# Exploring a minibinder's interface with a Streptomyces GerMN domain protein

The surface this binder covers is a patchwork of strands, loops and short stretches of helix on a GerMN domain-containing protein from Streptomyces. It presents hydrophobic side chains, exposed backbone and positively charged arginines. Against it lies a 65-residue minibinder made of two helices joined by a loop.

Target sequence: MRRPTALALLLAAALTACGIDDTGPDPAGPAASGMPRAHDRSAPAVHVYFYSATGLERVSRLYRGPDARQRAIDELVRGPDAAERARGLISFVPATGAGPTLTVDAHGTADLYLPPTWTPGRTALRQLVCTAADGSRTTKVRLHPPADGPPTTERCTR

Starting binder sequence: SLEEAYEKAKKQVPKDAEKMAEAYLKRYGDELTEEEFKILVDSGLDAVEIRFKIAKKAYEALKAQ

Modelled complex:
């Protein structure tokens, strides 16, 4: 189909298919077609949390190397990629400078060390904690403040 | 015409970005710091511009035929 009408539909579909207006979860869109996930089960991934119109959403990033939990934090700081941003995914975590450092102890407790210049709000902290906990609502995340001070214990709330 | 549809879409980009930012502010705005507010605004602009770039690429491909 080489008619101008076909292109006009493609242009309109590209702009509207992203669901800019009043879009909550997109149950009628490509998200429903994501049900076939069998091929994704074997791919190693880390999980990062970004905001959508309906709240925190888990994003998977392919990664097969060491220190996967630190890699997830690094990917969070890097932010959503172009396809994720076009879907409306947003990060409130600053994408500048050195990022947080994460260590995980033998009991599964995560220690997250914020850079000295960070003063993240509640929304950014929720992303950090959920990413550090790999989405677990029961994993303890000890949040170490930028200045010397006692850590706070947090848990992922979505 | 194809050119008219393209020019209309191009002119709509700032308005669509503003609408997206307003929708997210309504949901998250009470929790945002000043720095996070700037990130939200920049993210809305970026999302709409990426969508437009996809459409522009398709337009240019058809013109090159």
């Amino acid at each position: 189909m080489r008619r101008p009408t076909a292109l006009a539909l493609l242009l309109a579909a590209a702009l509207t298919a992203c669901g800019i207006d009043d879009t909550g979860p997109d149950p009628a869109g490509p998200a429903a077609s994501g049900m076939p996930r069998a091929h994704d089960r074997s791919a190693p991934a880390v999980h990062v949390y970004f905001y959508s119109a309906t709240g925190l959403e888990r994003v998977s990033r392919l990664y097969r190397g060491p220190d996967a939990r630190q890699r997830a934090i690094d990917e969070l700081v890097r932010g959503p990629d172009a396809a994720e941003r076009a879907r409306g995914l947003i990060s409130f975590v600053p994408a500048t400078g050195a990022g947080p450092t994460l260590t995980v102890d033998a009991h599964g407790t995560a220690d997250l060390y914020l850079p000295p210049t960070w003063t993240p709000g509640r929304t950014a902290l929720r992303q950090l904690v959920c990413t550090a906990a790999d989405g677990s609502r029961t994993t303890k995340v000890r949040l170490h403040p930028p200045a010397d001070g006692p850590p706070t214990t947090e848990r992922c709330t979505r | 015409s194809l050119e008219e549809a393209y020019e209309k879409a191009k002119k709509q980009v700032p308005k669509d970005a503003e609408k997206m930012a307003e929708a997210y502010l309504k949901r998250y705005g009470d929790e945002l710091t000043e720095e996070e507010f700037k990130i939200l605004v920049d993210s809305g602009l970026d999302a709409v511009e990426i969508r437009f770039k996809i459409a522009k690429k398709a337009y240019e491909a058809l013109k090159a035929q």

The structures and binding effects described here may be plausible, but all are computed rather than measured. Each round tries one swap in the binder and compares it with the working design, the best version so far.

## Round 1: K8E

Does the binder attach to the target better after K8E?

Prediction: No, about as before. Position 8, in the binder's first helix, makes no steady target contact as either lysine or glutamate. The pose shifts, but the reversed charge seems to have no partner to attract or repel. K8 stays.

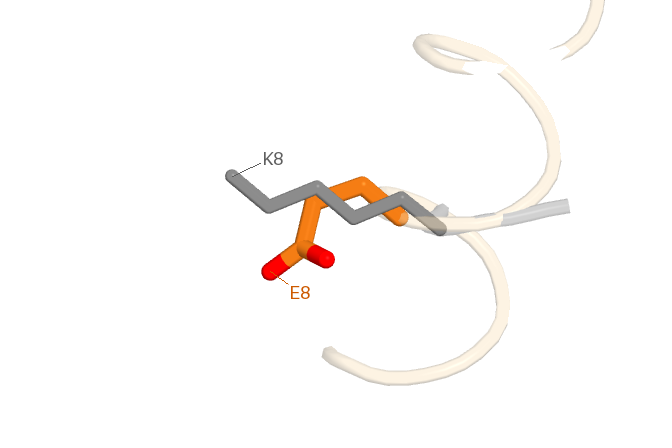
K8E, with the old side chain gray and the new one orange; target residues, blue in these close-ups, are too distant to be drawn here. In every panel, a dashed line is a polar contact in that particular model; the discussion ignores those that don't recur across predictions.

## Round 2: D46G

After D46G, does the binder bind more or less avidly?

Prediction: Less avidly, it seems. D46, in the binder's second helix, forms a salt bridge with target R85, and the glycine variant has no reliable pose. Glycine removes the negative charge and also tends to loosen helices, so either effect could contribute. D46 stays.

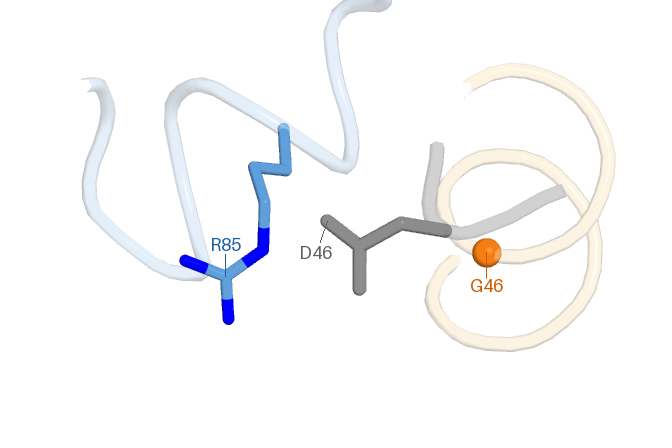
D46G beside target R85.

## Round 3: M20Y

Is there any binding benefit from M20Y?

Prediction: None; it is a liability. M20, in the binder's first helix, rests against target G88. With tyrosine, the binder cannot be placed with confidence. Flexible methionine can mold itself to the backbone of a loop, where a rigid ring may not fit. The swap is dropped.

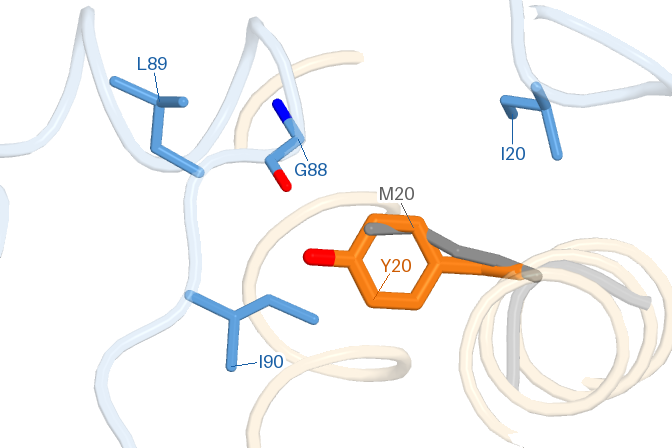
M20Y laid onto the earlier design's pose, with target I20, G88, L89 and I90.

## Round 4: R51Q

Is R51Q a favorable change for binding?

Prediction: It is neutral, neither favorable nor harmful. R51, in the binder's second helix, lies against target C18 and A86 and hydrogen-bonds to their backbones. Glutamine keeps the A86 interactions but loses C18, while binder E31 loses contact with target T123. Arginine's charge and reach appear dispensable here, but without a gain the working design keeps R51.

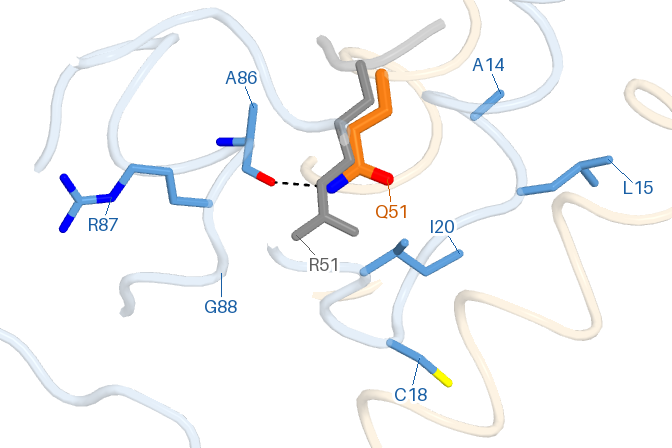
R51Q among target residues including C18, A86, R87 and G88.

## Round 5: E36Y

Would the E36Y variant outcompete the working design for the target?

Prediction: No, plausibly it would lose. E36, in the binder's second helix, leans on target F92 and hydrogen-bonds to target T123. An aromatic ring might seem a natural neighbor for phenylalanine, yet the variant has no dependable pose. Added bulk or the missing carboxylate could be responsible. E36 stays.

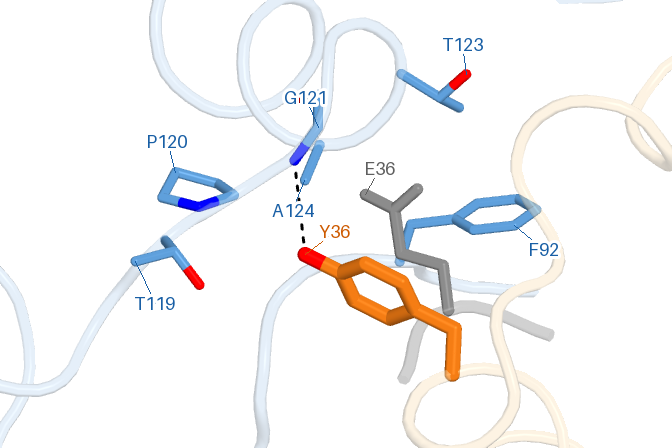
E36Y with nearby target residues including F92, G121 and T123.

## Round 6: A47Y

What would you expect if the binder carried A47Y?

Prediction: Expect much stronger binding, probably. A47, in the binder's second helix, only grazes target R85 and A86. Tyrosine reaches far enough to settle against target A86 and G88. These small residues leave the backbone accessible, and the ring plausibly covers surface that alanine cannot reach.

The pose also shifts. Binder Y24 now touches target Y51 and hydrogen-bonds to its backbone instead of that of target A53. Binder I50 loses contact with target A82, and binder R51 loses its hydrogen bond to target C18. Some of the benefit may come from this reseating. A47Y enters the working design.

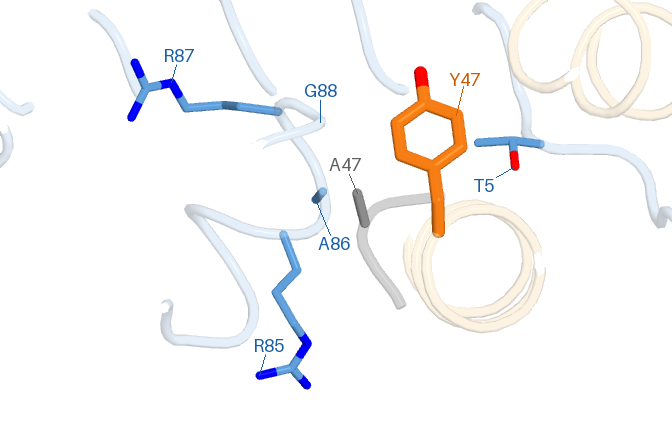
A47Y with target T5, R85, A86, R87 and G88.

## Round 7: S43L

Does S43L make the binder attach better than before?

Prediction: No, it attaches far less well. S43, in the binder's second helix, sits against target I90, and the leucine variant finds no convincing pose. Although leucine matches isoleucine in hydrophobic character, the space may admit only a small side chain. S43 stays.

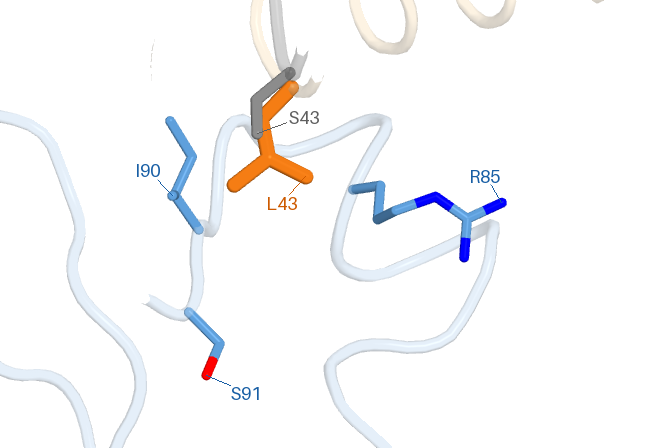
S43L laid onto the earlier design's pose, with target R85, I90 and S91.

## Round 8: I54Q

With I54Q, is the target bound more or less avidly?

Prediction: More avidly, it seems. Position 54, in the binder's second helix, only brushes target A86 with either side chain. Elsewhere, binder E31 regains a salt bridge to target R122 that the starting design also makes. A polar residue may suit the rim of the interface, but the local contacts do not explain the gain. I54Q joins A47Y in the working design.

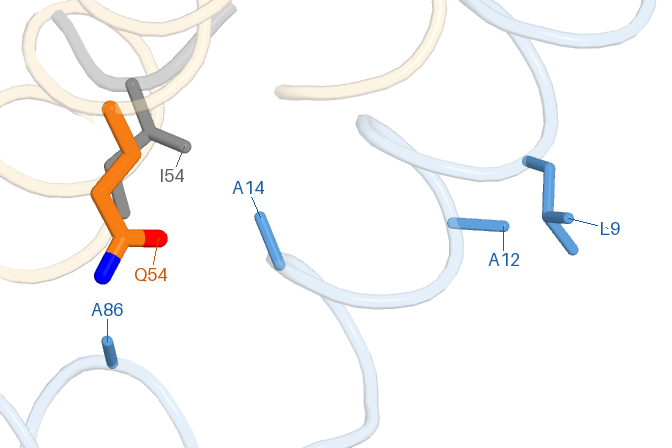
I54Q with target L9, A12, A14 and A86.

## Round 9: Y47E

Does Y47E bring any binding benefit?

Prediction: None; it is a serious liability. Binder Y47 covers target A86 and G88, and with glutamate there is no trustworthy pose. A carboxylate lacks the ring's broad face and is costly to remove from water, which probably makes it a poor match for this patch. Y47 stays.

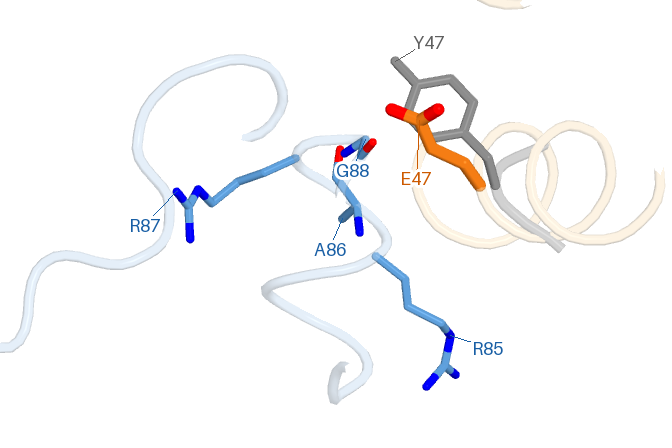
Y47E laid onto the earlier design's pose, with target R85, A86, R87 and G88.

## Round 10: G44M

Would you call G44M favorable for binding?

Prediction: Neither favorable nor harmful. G44, in the binder's second helix, has no lasting target contact, and methionine only just reaches target I90. The pose shifts, and binder D46 loses its packing against target R85. The larger side chain seems to add little useful surface, so G44 stays.

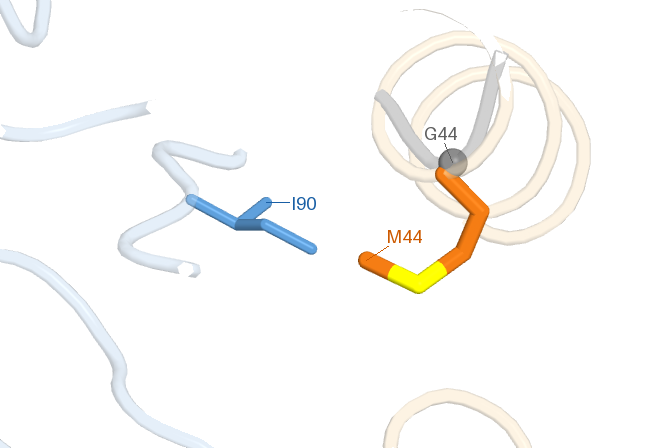
G44M beside target I90.

## Round 11: K8E

Would a K8E variant outcompete the working design, now that both carry A47Y and I54Q?

Prediction: Plausibly not; they look evenly matched. Binder K8 still has no steady partner, while glutamate skims target P4. Binder A58 also gains contact with target L15. Neither contact appears to matter much, and the swap is set aside again.

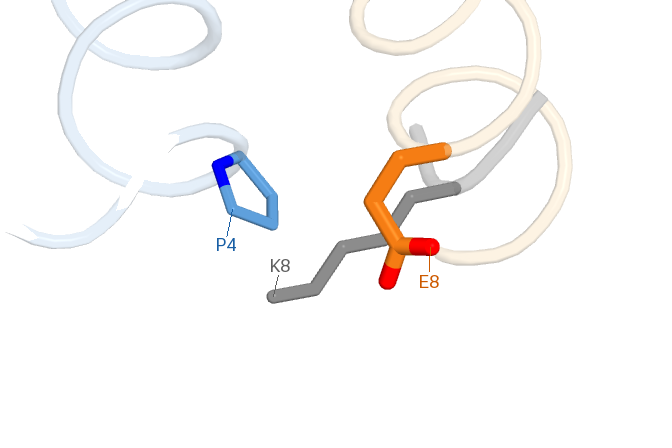
K8E beside target P4.

## Round 12: E36Q

What would you expect from E36Q if it were tested against the target?

Prediction: Expect much weaker binding, most likely. In the working design, E36 touches target F92 and hydrogen-bonds to target T123 and the backbone of target G121. Glutamine keeps the F92 contact but loses the hydrogen bonds. It is nearly the same size as glutamate, so this result, alongside E36Y, suggests that the carboxylate itself matters.

As the pose shifts, binder E31 loses its salt bridge to target R126, and binder I39 leaves target F92. Binder Y28 reaches F92, and binder Y24 and R27 hydrogen-bond to the backbone of target A53, apparently without making up the loss. E36 stays.

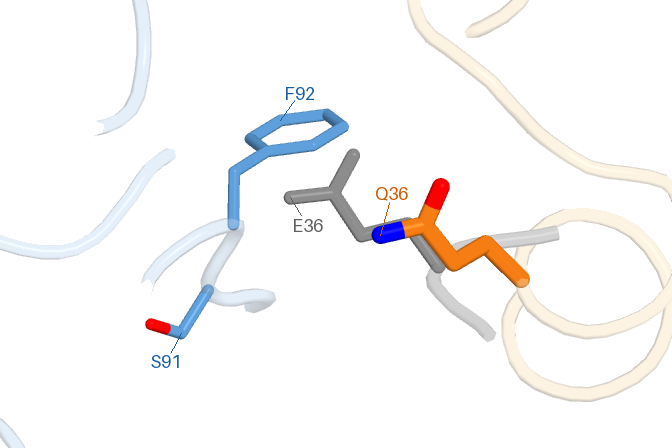
E36Q with target S91 and F92, the old binder laid onto the new pose.

## Round 13: Y47A

After Y47A, does the binder attach better?

Prediction: No, it attaches far less well. Restoring alanine replaces the ring's packing against target A86 and G88 with a faint touch on target R85 and A86. The pose shifts, binder Y24 gives up target Y51 for a hydrogen bond to the backbone of target A53, and binder R51 engages target A86. This largely mirrors round 6 and suggests that tyrosine both supplies contact and helps seat the binder. Y47 stays.

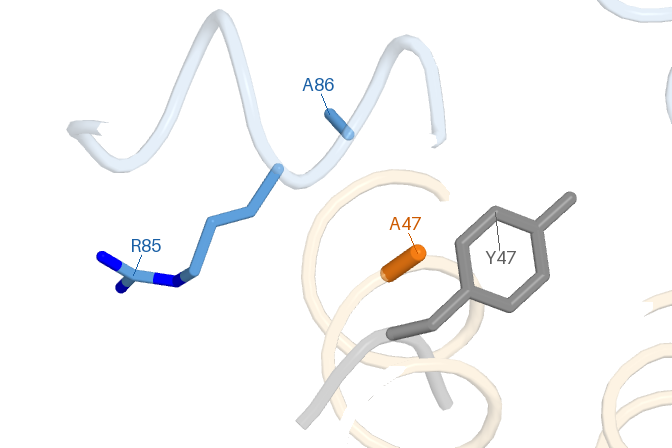
Y47A with target R85 and A86, the old binder laid onto the new pose.

## Round 14: A58L

Does A58L make binding more or less avid?

Prediction: Apparently neither; binding looks unchanged. A58, toward the end of the binder's second helix, has only glancing contact with target L11. Leucine meets target P25 in a different pose, so it is not simply adding a contact to the existing interface. A58 stays.

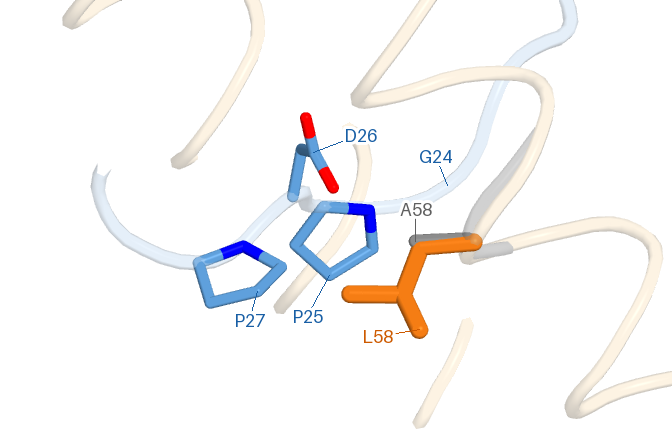
A58L with target G24, P25, D26 and P27, the old binder laid onto the new pose.

## Round 15: E35K

Any binding benefit from E35K?

Prediction: No benefit, no harm. Position 35, early in the binder's second helix, holds no steady target contact with either charge, although the pose shifts. Its tolerance contrasts with the sensitivity of neighboring E36, probably because only E36 engages the target. E35 stays.

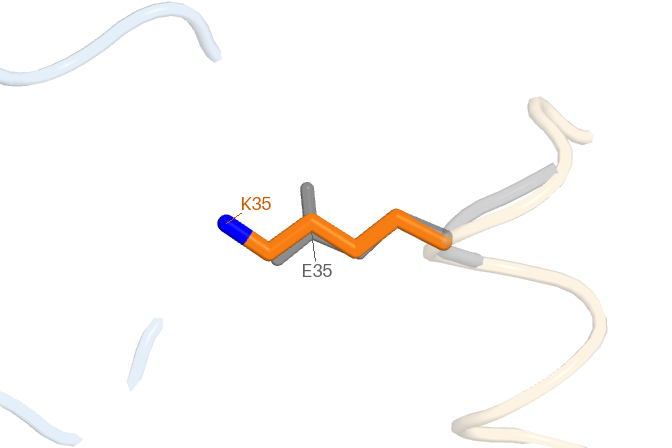
E35K, the old binder laid onto the new pose, with no target residue near enough to draw.

## Round 16: Y28F

Is Y28F favorable for binding the target?

Prediction: No, it is strongly unfavorable. Y28, in the binder's first helix, rests on target Y51 and hydrogen-bonds to the backbones of target S52 and G55. Phenylalanine keeps the Y51 contact but, lacking the hydroxyl, loses those bonds. In the shifted pose it touches target T123, which binder E31 no longer does. The hydroxyl appears to be an anchor that ring packing cannot replace. Y28 stays.

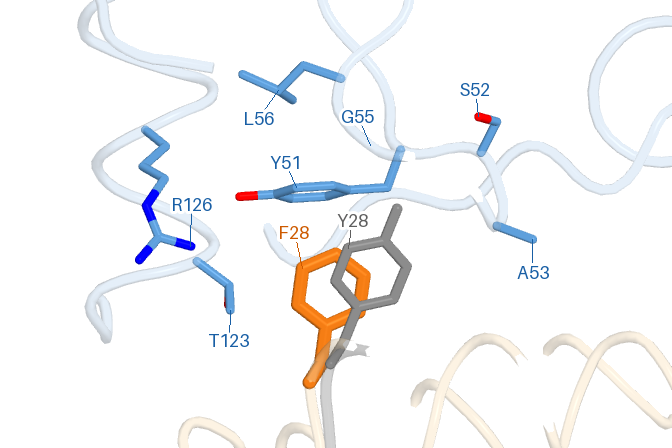
Y28F among target residues including Y51, S52, G55 and T123.

## The design with A47Y and I54Q

The best design carries A47Y and I54Q. It is predicted to bind far better than the starting binder, and its interface is modelled with confidence.

Final binder sequence: SLEEAYEKAKKQVPKDAEKMAEAYLKRYGDELTEEEFKILVDSGLDYVEIRFKQAKKAYEALKAQ

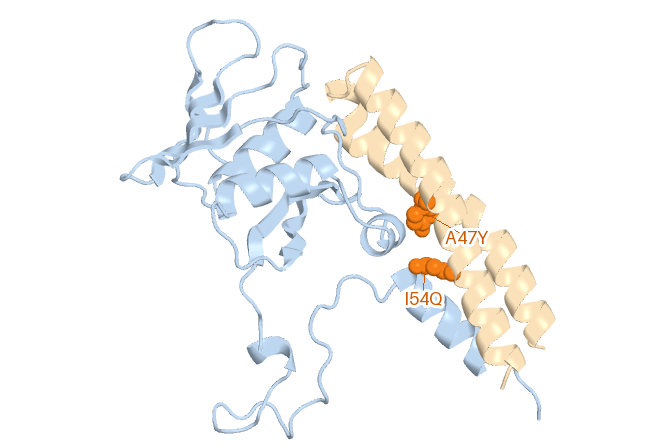
The whole final complex, with the target pale blue, the binder pale orange and the A47Y and I54Q side chains as orange spheres.

## What this target wants from a binder

On the binder's first helix, the predictions favor tyrosine at position 28, with its ring on target Y51 and its hydroxyl available to the target backbone. Binder Y24 and R27 also hydrogen-bond to that backbone, and binder E31 pairs with target R122 and R126, though no swap tests these positions. At position 20, flexible methionine is preferred to tyrosine.

On the second helix, they favor glutamate at 36 for hydrogen bonds to target G121 and T123, small serine at 43 against target I90, aspartate at 46 opposite target R85, and tyrosine at 47 over target A86 and G88. Glutamine is preferred to isoleucine at 54, for unclear reasons. Untested hydrophobic contacts complete the interface, including binder L32 and I39 on target F92 and binder I50 on target R85 and A86.

The predictions argue against the bulkier swaps at 20 and 43, losing the hydroxyl at 28, removing the carboxylates at 36 and 46, and shrinking or negatively charging 47. The swaps tried at 8, 35, 44, 51 and 58 make little difference. Where a side chain hydrogen-bonds to this target, even a close chemical relative can carry a large predicted cost.